Substitutions in a nanobody designed against Immunity protein 53

The starting design was a nanobody that sat with all three CDR loops against the strands and neighbouring loops of Immunity protein 53, from Pseudomonadota. The structures and outcomes described here all came from computation, and none was checked at the bench.

Target sequence: MRDPDHLAWLANWYGLQCDGDWEHQDGIRIETLDNPGWMVTVSLTGTELEARAFTATGSGETMGGDGDPKTRWHDCQVASGEFRGACGVFDLGRVLGIFRDWAESRPG

Starting nanobody: QVQLVESGGGLVQAGGSLRLSCAASGFTSWLYIMHWYRQAPGKEREWVAAIHNMSSLTHYADSVKGRFTISRDNAKNTVYLQMNSLKPEDTAVYYCNVREYGSRGRATDYWGQGTQVTVSA

Backbone model:
């Protein structure tokens, strides 16, 4: 339901980071995992999120270790200047939503 | 190469406690999950507990829930298994496992050599 909304949101967020330099050196990667699943990285260097605190979060009893594409899971952190998410086949929207919610949050 | 060194096994009376440690090094990826497994004589290796490397979310097999606690020390790259209220059926070789996901998400399993836990009646 929110997956299409999160993708449009991400596209807009990405566009706002583009200053002629960031998108050439940094950017966003979304790749498949052999579990199966998805891996998402978003560079935070030079963005307003660079110093924003993130509480690592996850869900699911396995990280797709059973090889079942229907297994729901995710794990997310911020480390080494990037947002990092990993998830099951049907959880990409969840990860993108976590990033969105964090990016739209206000301290205090 | 990921390297795993288990310690903390031994002989203990039923009702007692032990704490296992698994020191890990040599990670080449930021995406991995750590597990404890065990294998009793004549039985297949069974999963015991898992901890996510990013969120530290924990999971347990039903047979150990409420008695065992998995935890990690981020500074030492060490995972622990606190085993309380031990029973003779907990007797097994305990193995540390790391599943590390590399380029294009390909997974590699690394195993420690195991540590023996023996629980006497």
């Amino acid at each position: 339901m929110r997956d299409p909304d999160h993708l449009a949101w991400l596209a807009n967020w990405y566009g706002l980071q583009c200053d002629g330099d960031w998108e050439h050196q940094d950017g966003i990667r979304i790749e498949t995992l052999d579990n199966p699943g998805w891996m998402v990285t978003v560079s935070l260097t030079g963005t307003e999120l660079e110093a924003r605190a993130f509480t690592a979060t996850g869900s699911g009893e396995t990280m797709g270790g059973d090889g079942d594409p229907k297994t729901r899971w995710h794990d997310c952190q911020v480390a080494s200047g990037e947002f990092r998410g990993a998830c099951g086949v049907f959880d990409l929207g969840r990860v993108l939503g976590i990033f969105r919610d964090w990016a739209e949050s206000r301290p205090g | 190469q990921v390297q795993l060194v288990e310690s903390g096994g031994g002989l203990v009376q039923a009702g007692g406690s032990l704490r296992l440690s698994c020191a890990a090094s040599g990670f080449t990826s930021w995406l991995y999950i750590m597990h404890w497994y065990r294998q009793a004589p004549g039985k297949e290796r069974e999963w015991v507990a898992a901890i996510h490397n990013m969120s530290s979310l924990t999971h347990y097999a039903d047979s150990v829930k409420g008695r065992f606690t998995i935890s990690r020390d981020n500074a030492k790259n060490t995972v622990y298994l606190q085993m309380n209220s031990l029973k003779p059926e907990d007797t097994a070789v305990y193995y540390c496992n790391v599943r590390e996901y590399g380029s294009r998400g390909r997974a590699t399993d690394y195993w420690g050599q195991g540590t023996q836990v023996t629980v006497s009646a």

Numbering runs sequentially along each chain, without an antibody scheme. In CDR1, Trp30 lay on target Met39, Thr41 and Arg84, and Leu31 on target Leu33, Met63 and Ala86. In CDR2, His52, Met54 and Ser55 gathered around target Asp75, while Leu57 and His59 followed the target from Ser59 to Glu61. CDR3 reached the target's loop residues Asp34, Asn35 and Gly65.

The first mutant changed nanobody Leu31 to Phe, and predicted affinity increased. The ring kept the contacts with target Leu33 and Ala86 and exchanged Met63 for Trp73. A larger aromatic side chain probably filled this hydrophobic patch better. Elsewhere, nanobody His52 gained a hydrogen bond to target Thr62. This became the running best.

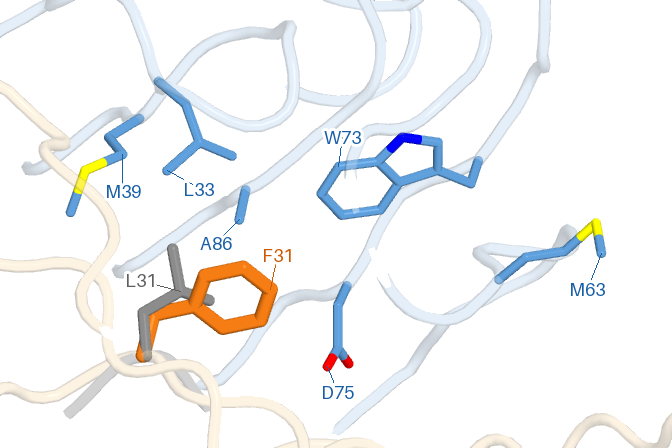
Leu31 to Phe near target Leu33, Met63, Trp73 and Ala86, with the old side chain gray, the new one orange and target residues blue. Here and below, any dashes link polar atoms that lie close in one sampled model; the text counts only contacts that most of the models share.

Next came nanobody Met54 to Leu, His59 to Phe and Tyr101 to Phe together, and the combination ranked higher. Leu54 stayed against target Asp75 and Gln77, left Cys76, and made a backbone hydrogen bond to Gln77. Phe59 gave up histidine's hydrogen bonds to the target backbone and instead lay along target Gly60 to Met63. Phe101 lost the hydrogen bond to target Asn35 but covered Leu33, Asp34 and Asn35. Broader packing may have outweighed the lost polar contacts, though no single substitution could be credited from this mutant. All three were carried forward.

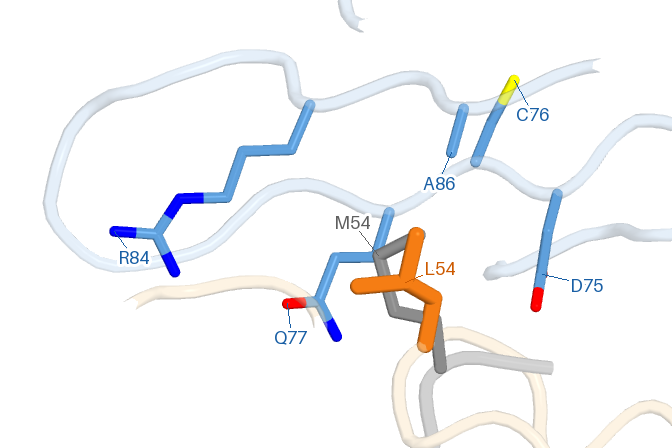
Met54 to Leu beside target Asp75, Cys76 and Gln77.

Changing nanobody Leu57 to Ile decreased predicted affinity. Leucine had rested on target Gly58 and Ser59, whereas isoleucine reached only Gly58, and nanobody Phe59 also lost touch with target Thr62. The two side chains are equal in size, so branching closer to the backbone was the likely problem. Leu57 stayed.

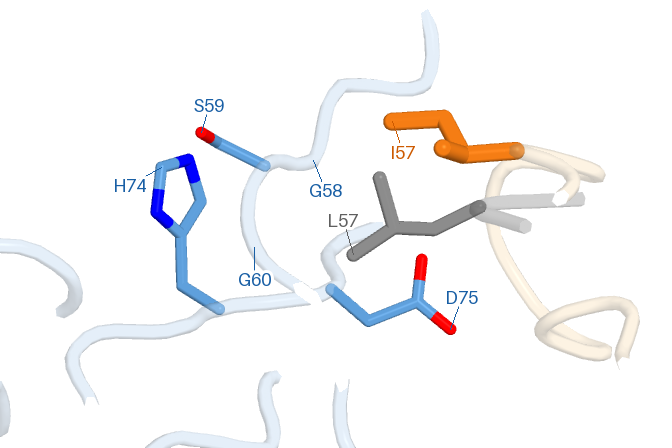
Leu57 to Ile beside target Gly58, Ser59 and Gly60.

In CDR3, Arg104 to Gly was predicted to be advantageous. Both residues made the same backbone hydrogen bond to target Glu31, so the contacts did not explain the gain. Glycine may simply have suited the loop's conformation, and it joined the running best.

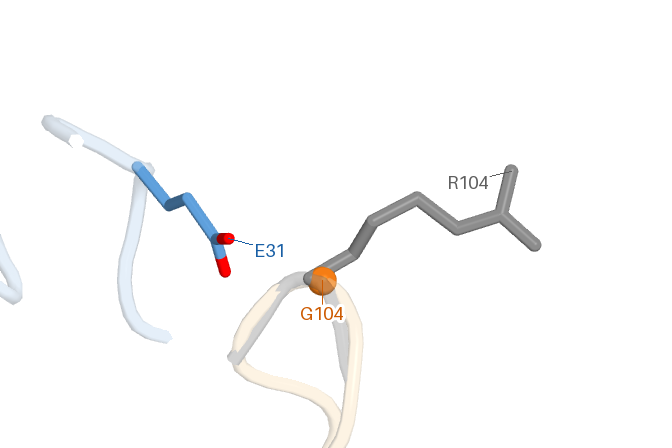
Arg104 to Gly next to target Glu31.

Reverting nanobody Phe59 to His gave a mutant that was inferior by the score. Histidine still touched target Glu61 and Thr62, but it lost Gly60 and did not recover its earlier hydrogen bonds. This isolated one part of the earlier triple substitution and supported keeping phenylalanine in this background.

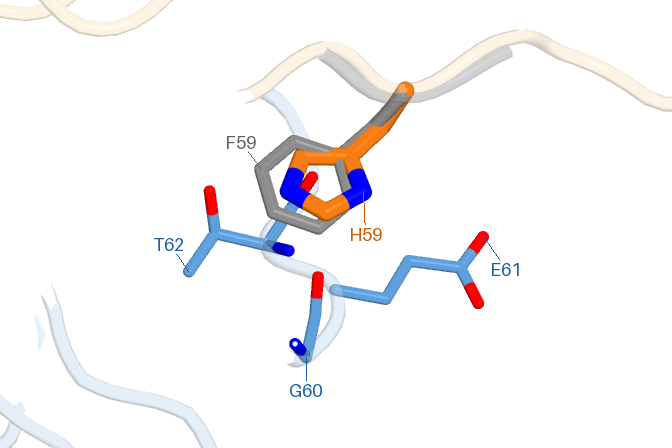
Phe59 to His alongside target Gly60, Glu61 and Thr62.

A mutant combining nanobody Phe31 to Val, Leu54 to Val and Arg99 to Asn ranked far lower. No reliable complex was predicted, leaving only the old contacts to reason from. Phe31 had sat against target Leu33, Trp73 and Ala86, and Leu54 against target Asp75 and Gln77, while Arg99 only grazed target Gly65 and Asp66. Shortening two packing side chains at once was a plausible cause, but the effects could not be separated. None was kept.

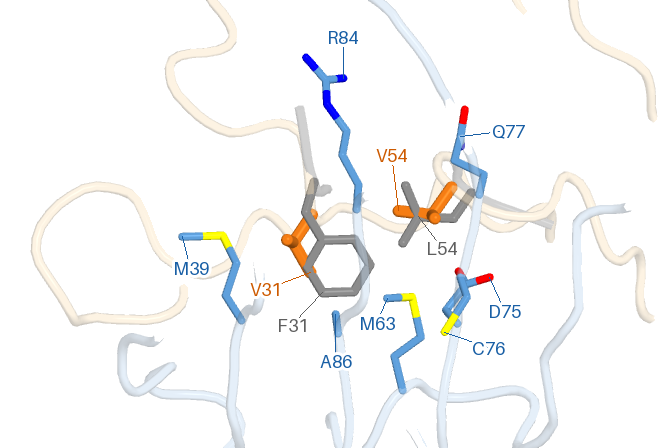
Leu54 to Val and Phe31 to Val, with target Met39, Asp75, Gln77 and Ala86.

When nanobody Gly105 was changed to Asn, predicted affinity decreased sharply. Glycine had formed a main-chain hydrogen bond with the backbone of target Asp34. Asparagine bonded to target Thr32 instead, and nanobody Trp30 and Trp47 lost their respective contacts with target Thr41 and Gly64. The close approach of the two backbones probably left little room for a side chain, and glycine was retained.

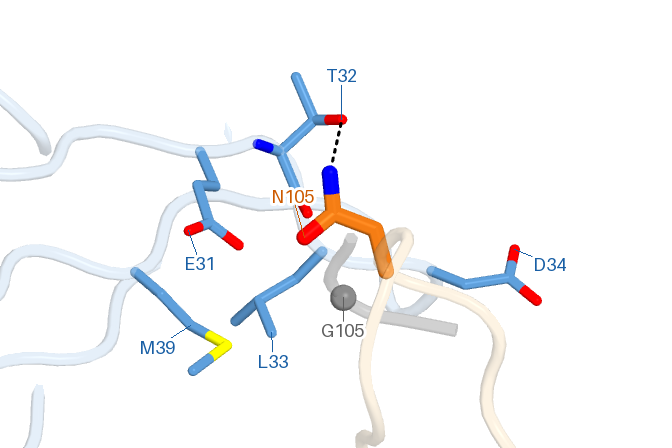
Gly105 to Asn near target Thr32, Leu33 and Asp34.

In CDR2, Leu54 to His was predicted to be severely damaging. Histidine made a hydrogen bond to target Asp75, but leucine's packing on target Asp75 and Gln77 disappeared, along with its backbone bond to Gln77. The adjacent nanobody Ser55 also lost its bond to the backbone of target Gly58 and its own backbone bond to target Asp75. The new polar contact apparently came at the expense of the surrounding network, and Leu54 remained.

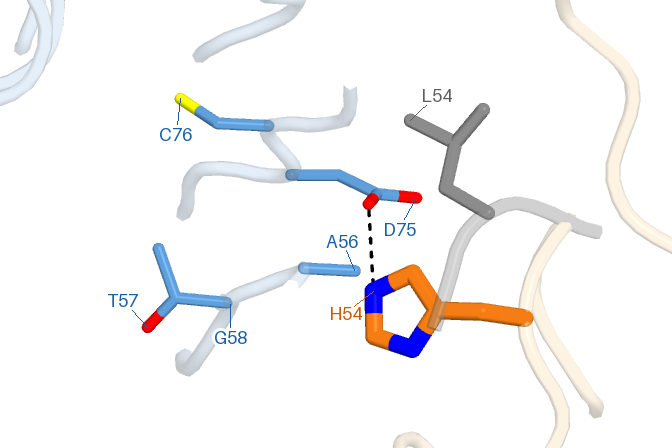
Leu54 to His near target Gly58, Asp75 and Cys76, with the old binder overlaid on the new pose.

Combining nanobody Phe31 to Val, Arg99 to Phe and Ser103 to Ala greatly decreased predicted affinity. No dependable binding arrangement emerged. Arg99 and Ser103 had only brushed the target, whereas Phe31 had been seated on its hydrophobic patch. Both mutants containing Val31 had fared badly, which cast suspicion on the loss of that ring without isolating it. All three substitutions were discarded.

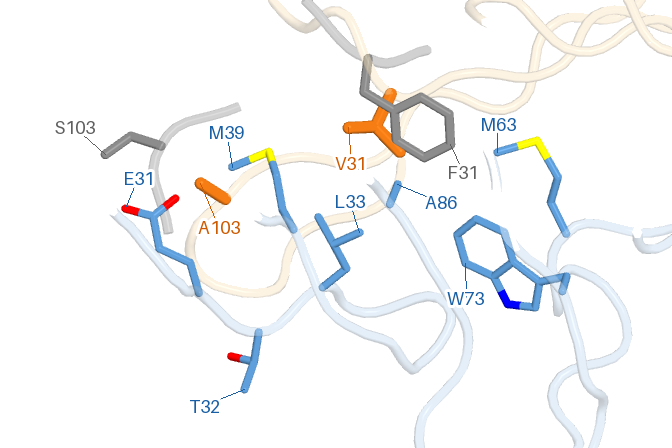
Phe31 to Val and Ser103 to Ala, with target Glu31, Leu33, Trp73 and Ala86.

The substitution of nanobody Phe59 to Lys ranked far lower than the running best. Phenylalanine had covered target Gly60, Glu61 and Thr62, but lysine touched only Glu61, and some contacts made by nanobody Trp47, Ser55 and Phe101 were lost too. A positive charge beside a glutamate can look attractive, but the flexible chain seemed a poor replacement for the flat ring, which stayed.

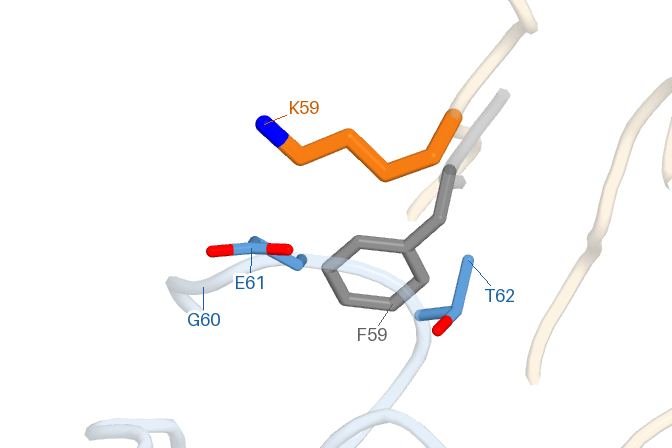
Phe59 to Lys alongside target Gly60, Glu61 and Thr62.

Nanobody His52 to Ala, Leu57 to Asn and Ala107 to His were made together, and predicted affinity decreased. His52 had contacted target Trp73 and hydrogen-bonded to Asp75, whereas alanine touched only target Met63. Asn57 bonded to the backbone of target Gly58 but left Ser59. His107 kept alanine's contacts with target Asp34 and added a hydrogen bond to it. The added bonds apparently did not repay the losses, although the responsible substitution was not isolated. The set was dropped.

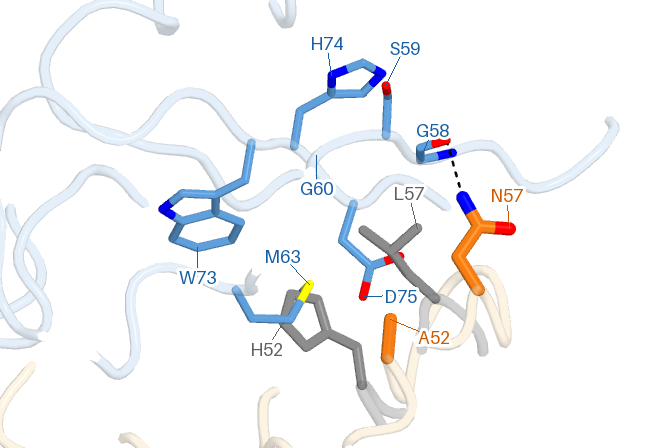
Leu57 to Asn and His52 to Ala, with target Gly58, Ser59, Met63, Trp73 and Asp75.

Another combination, nanobody Phe31 to Tyr, Ser55 to Thr and Phe101 to Leu, was far inferior by the score. It could not be placed on the target with confidence. Each change looked conservative, yet they added a hydroxyl at the hydrophobic patch by target Trp73, added a methyl to a serine bonded to target Gly58 and Asp75, and removed the ring covering target Leu33 to Asn35. Any of these could have mattered, and the running best was unchanged.

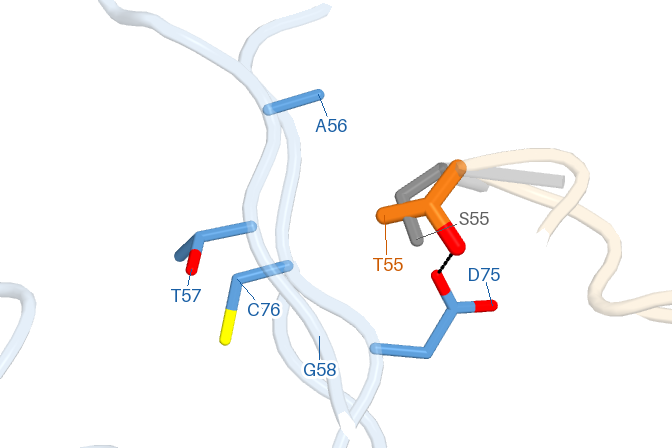
Ser55 to Thr among target Ala56, Thr57, Gly58 and Asp75.

Nanobody Phe59 to Met was predicted to be highly damaging. Methionine reached target Met63 but left the whole stretch from Gly60 to Thr62. Hydrophobicity alone therefore seemed insufficient, and a flat face probably matched this surface better than a flexible chain. Phe59 was kept.

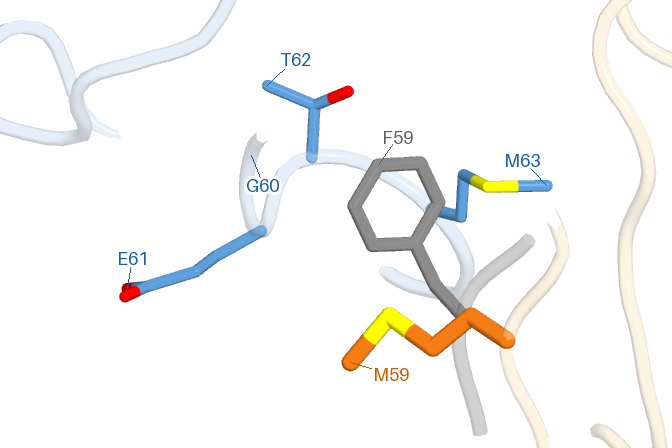
Phe59 to Met beside target Gly60, Glu61, Thr62 and Met63.

With nanobody His52 changed to Tyr, the mutant was superior by the score. Tyrosine stayed against target Trp73 and Asp75, although histidine's hydrogen bond to Asp75 was lost. Nanobody Leu54 gained a backbone bond to target Asp75 and a contact with Cys76, and framework Trp47 reached target Gly65. The larger ring may have helped its neighbours settle against the target. This became the running best.

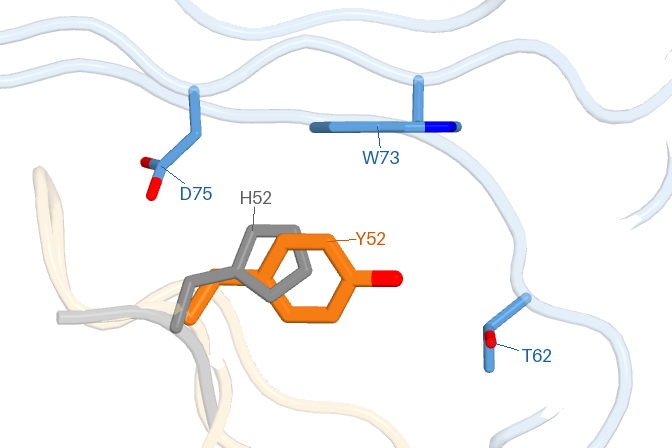
His52 to Tyr near target Thr62, Trp73 and Asp75.

Nanobody Tyr52 to Asn, Leu54 to Asn and Gly104 to Tyr together ranked far lower. The nanobody shifted on the target. The asparagines bonded to target Asp75 and Gln77 respectively but lost their predecessors' packing, while Tyr104 gave up the backbone bond to target Glu31 and only skimmed Thr32. CDR1 contacts were rearranged as well. Trading packing for polar contacts may have been costly, as may the added bulk in CDR3, and none of the three was adopted.

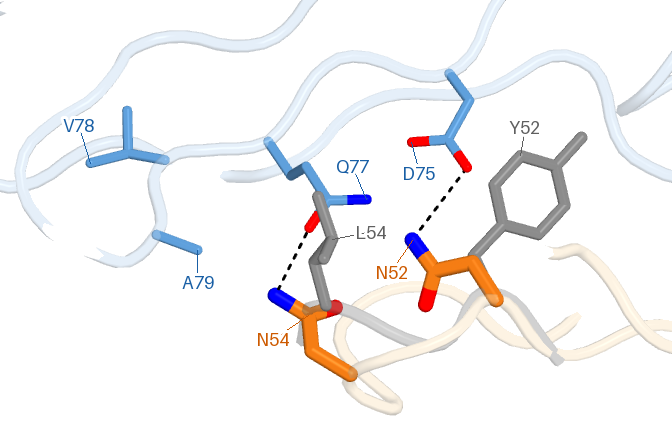
Leu54 to Asn and Tyr52 to Asn near target Asp75 and Gln77, with the old binder overlaid on the new pose.

Changing nanobody Phe59 to Tyr produced a large decrease in predicted affinity. The ring now touched target Thr62 and Met63, leaving Gly60 and Glu61, and nanobody Trp47 lost its contact with target Thr62. Accommodating one extra hydroxyl probably displaced the ring, and phenylalanine remained.

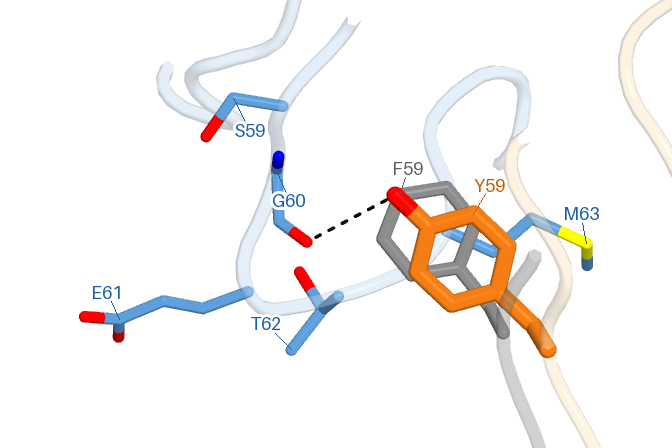
Phe59 to Tyr alongside target Gly60, Glu61, Thr62 and Met63.

The best design overall was the one obtained with His52 to Tyr. It also carried Leu31 to Phe, Met54 to Leu, His59 to Phe, Tyr101 to Phe and Arg104 to Gly. It ranked far higher than the start, and its interface was predicted with confidence.

Final nanobody: QVQLVESGGGLVQAGGSLRLSCAASGFTSWFYIMHWYRQAPGKEREWVAAIYNLSSLTFYADSVKGRFTISRDNAKNTVYLQMNSLKPEDTAVYYCNVREFGSGGRATDYWGQGTQVTVSA

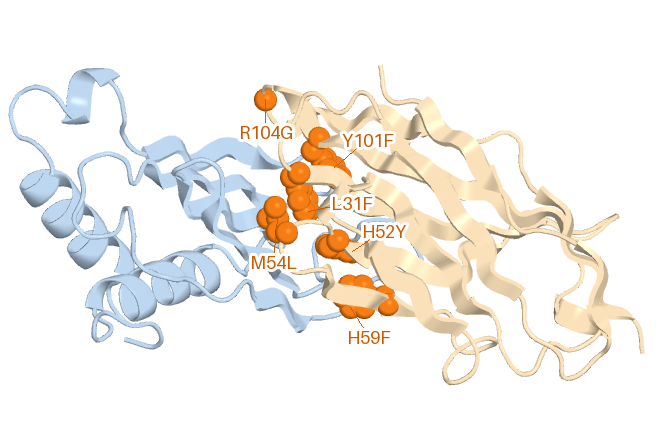
The whole final complex, with the target pale blue, the nanobody pale orange and side chains that differ from the start as orange spheres.

For this target, the predictions favored well-fitted rings around a small polar network. The nanobody did best with Phe31 on target Leu33, Trp73 and Ala86, Tyr52 on target Trp73 and Asp75, and Phe59 along target Gly60 to Thr62, where His ranked lower and Lys, Met and Tyr far lower. Leucine was preferred at nanobody positions 54 and 57, flanking Ser55 and its hydrogen bonds to target Gly58 and Asp75. In CDR3, glycines were favored at 104 and 105, where the backbone bonded to target Glu31 and Asp34. Nanobody Trp30, Trp47 and Phe101 supplied further packing, though, like Ser55, none was tested alone. The predictions argued against giving up packing for an extra hydrogen bond or charge, putting bulky side chains on the CDR3 glycines, or assuming that near relatives such as Leu and Ile, or Phe and Tyr, were interchangeable.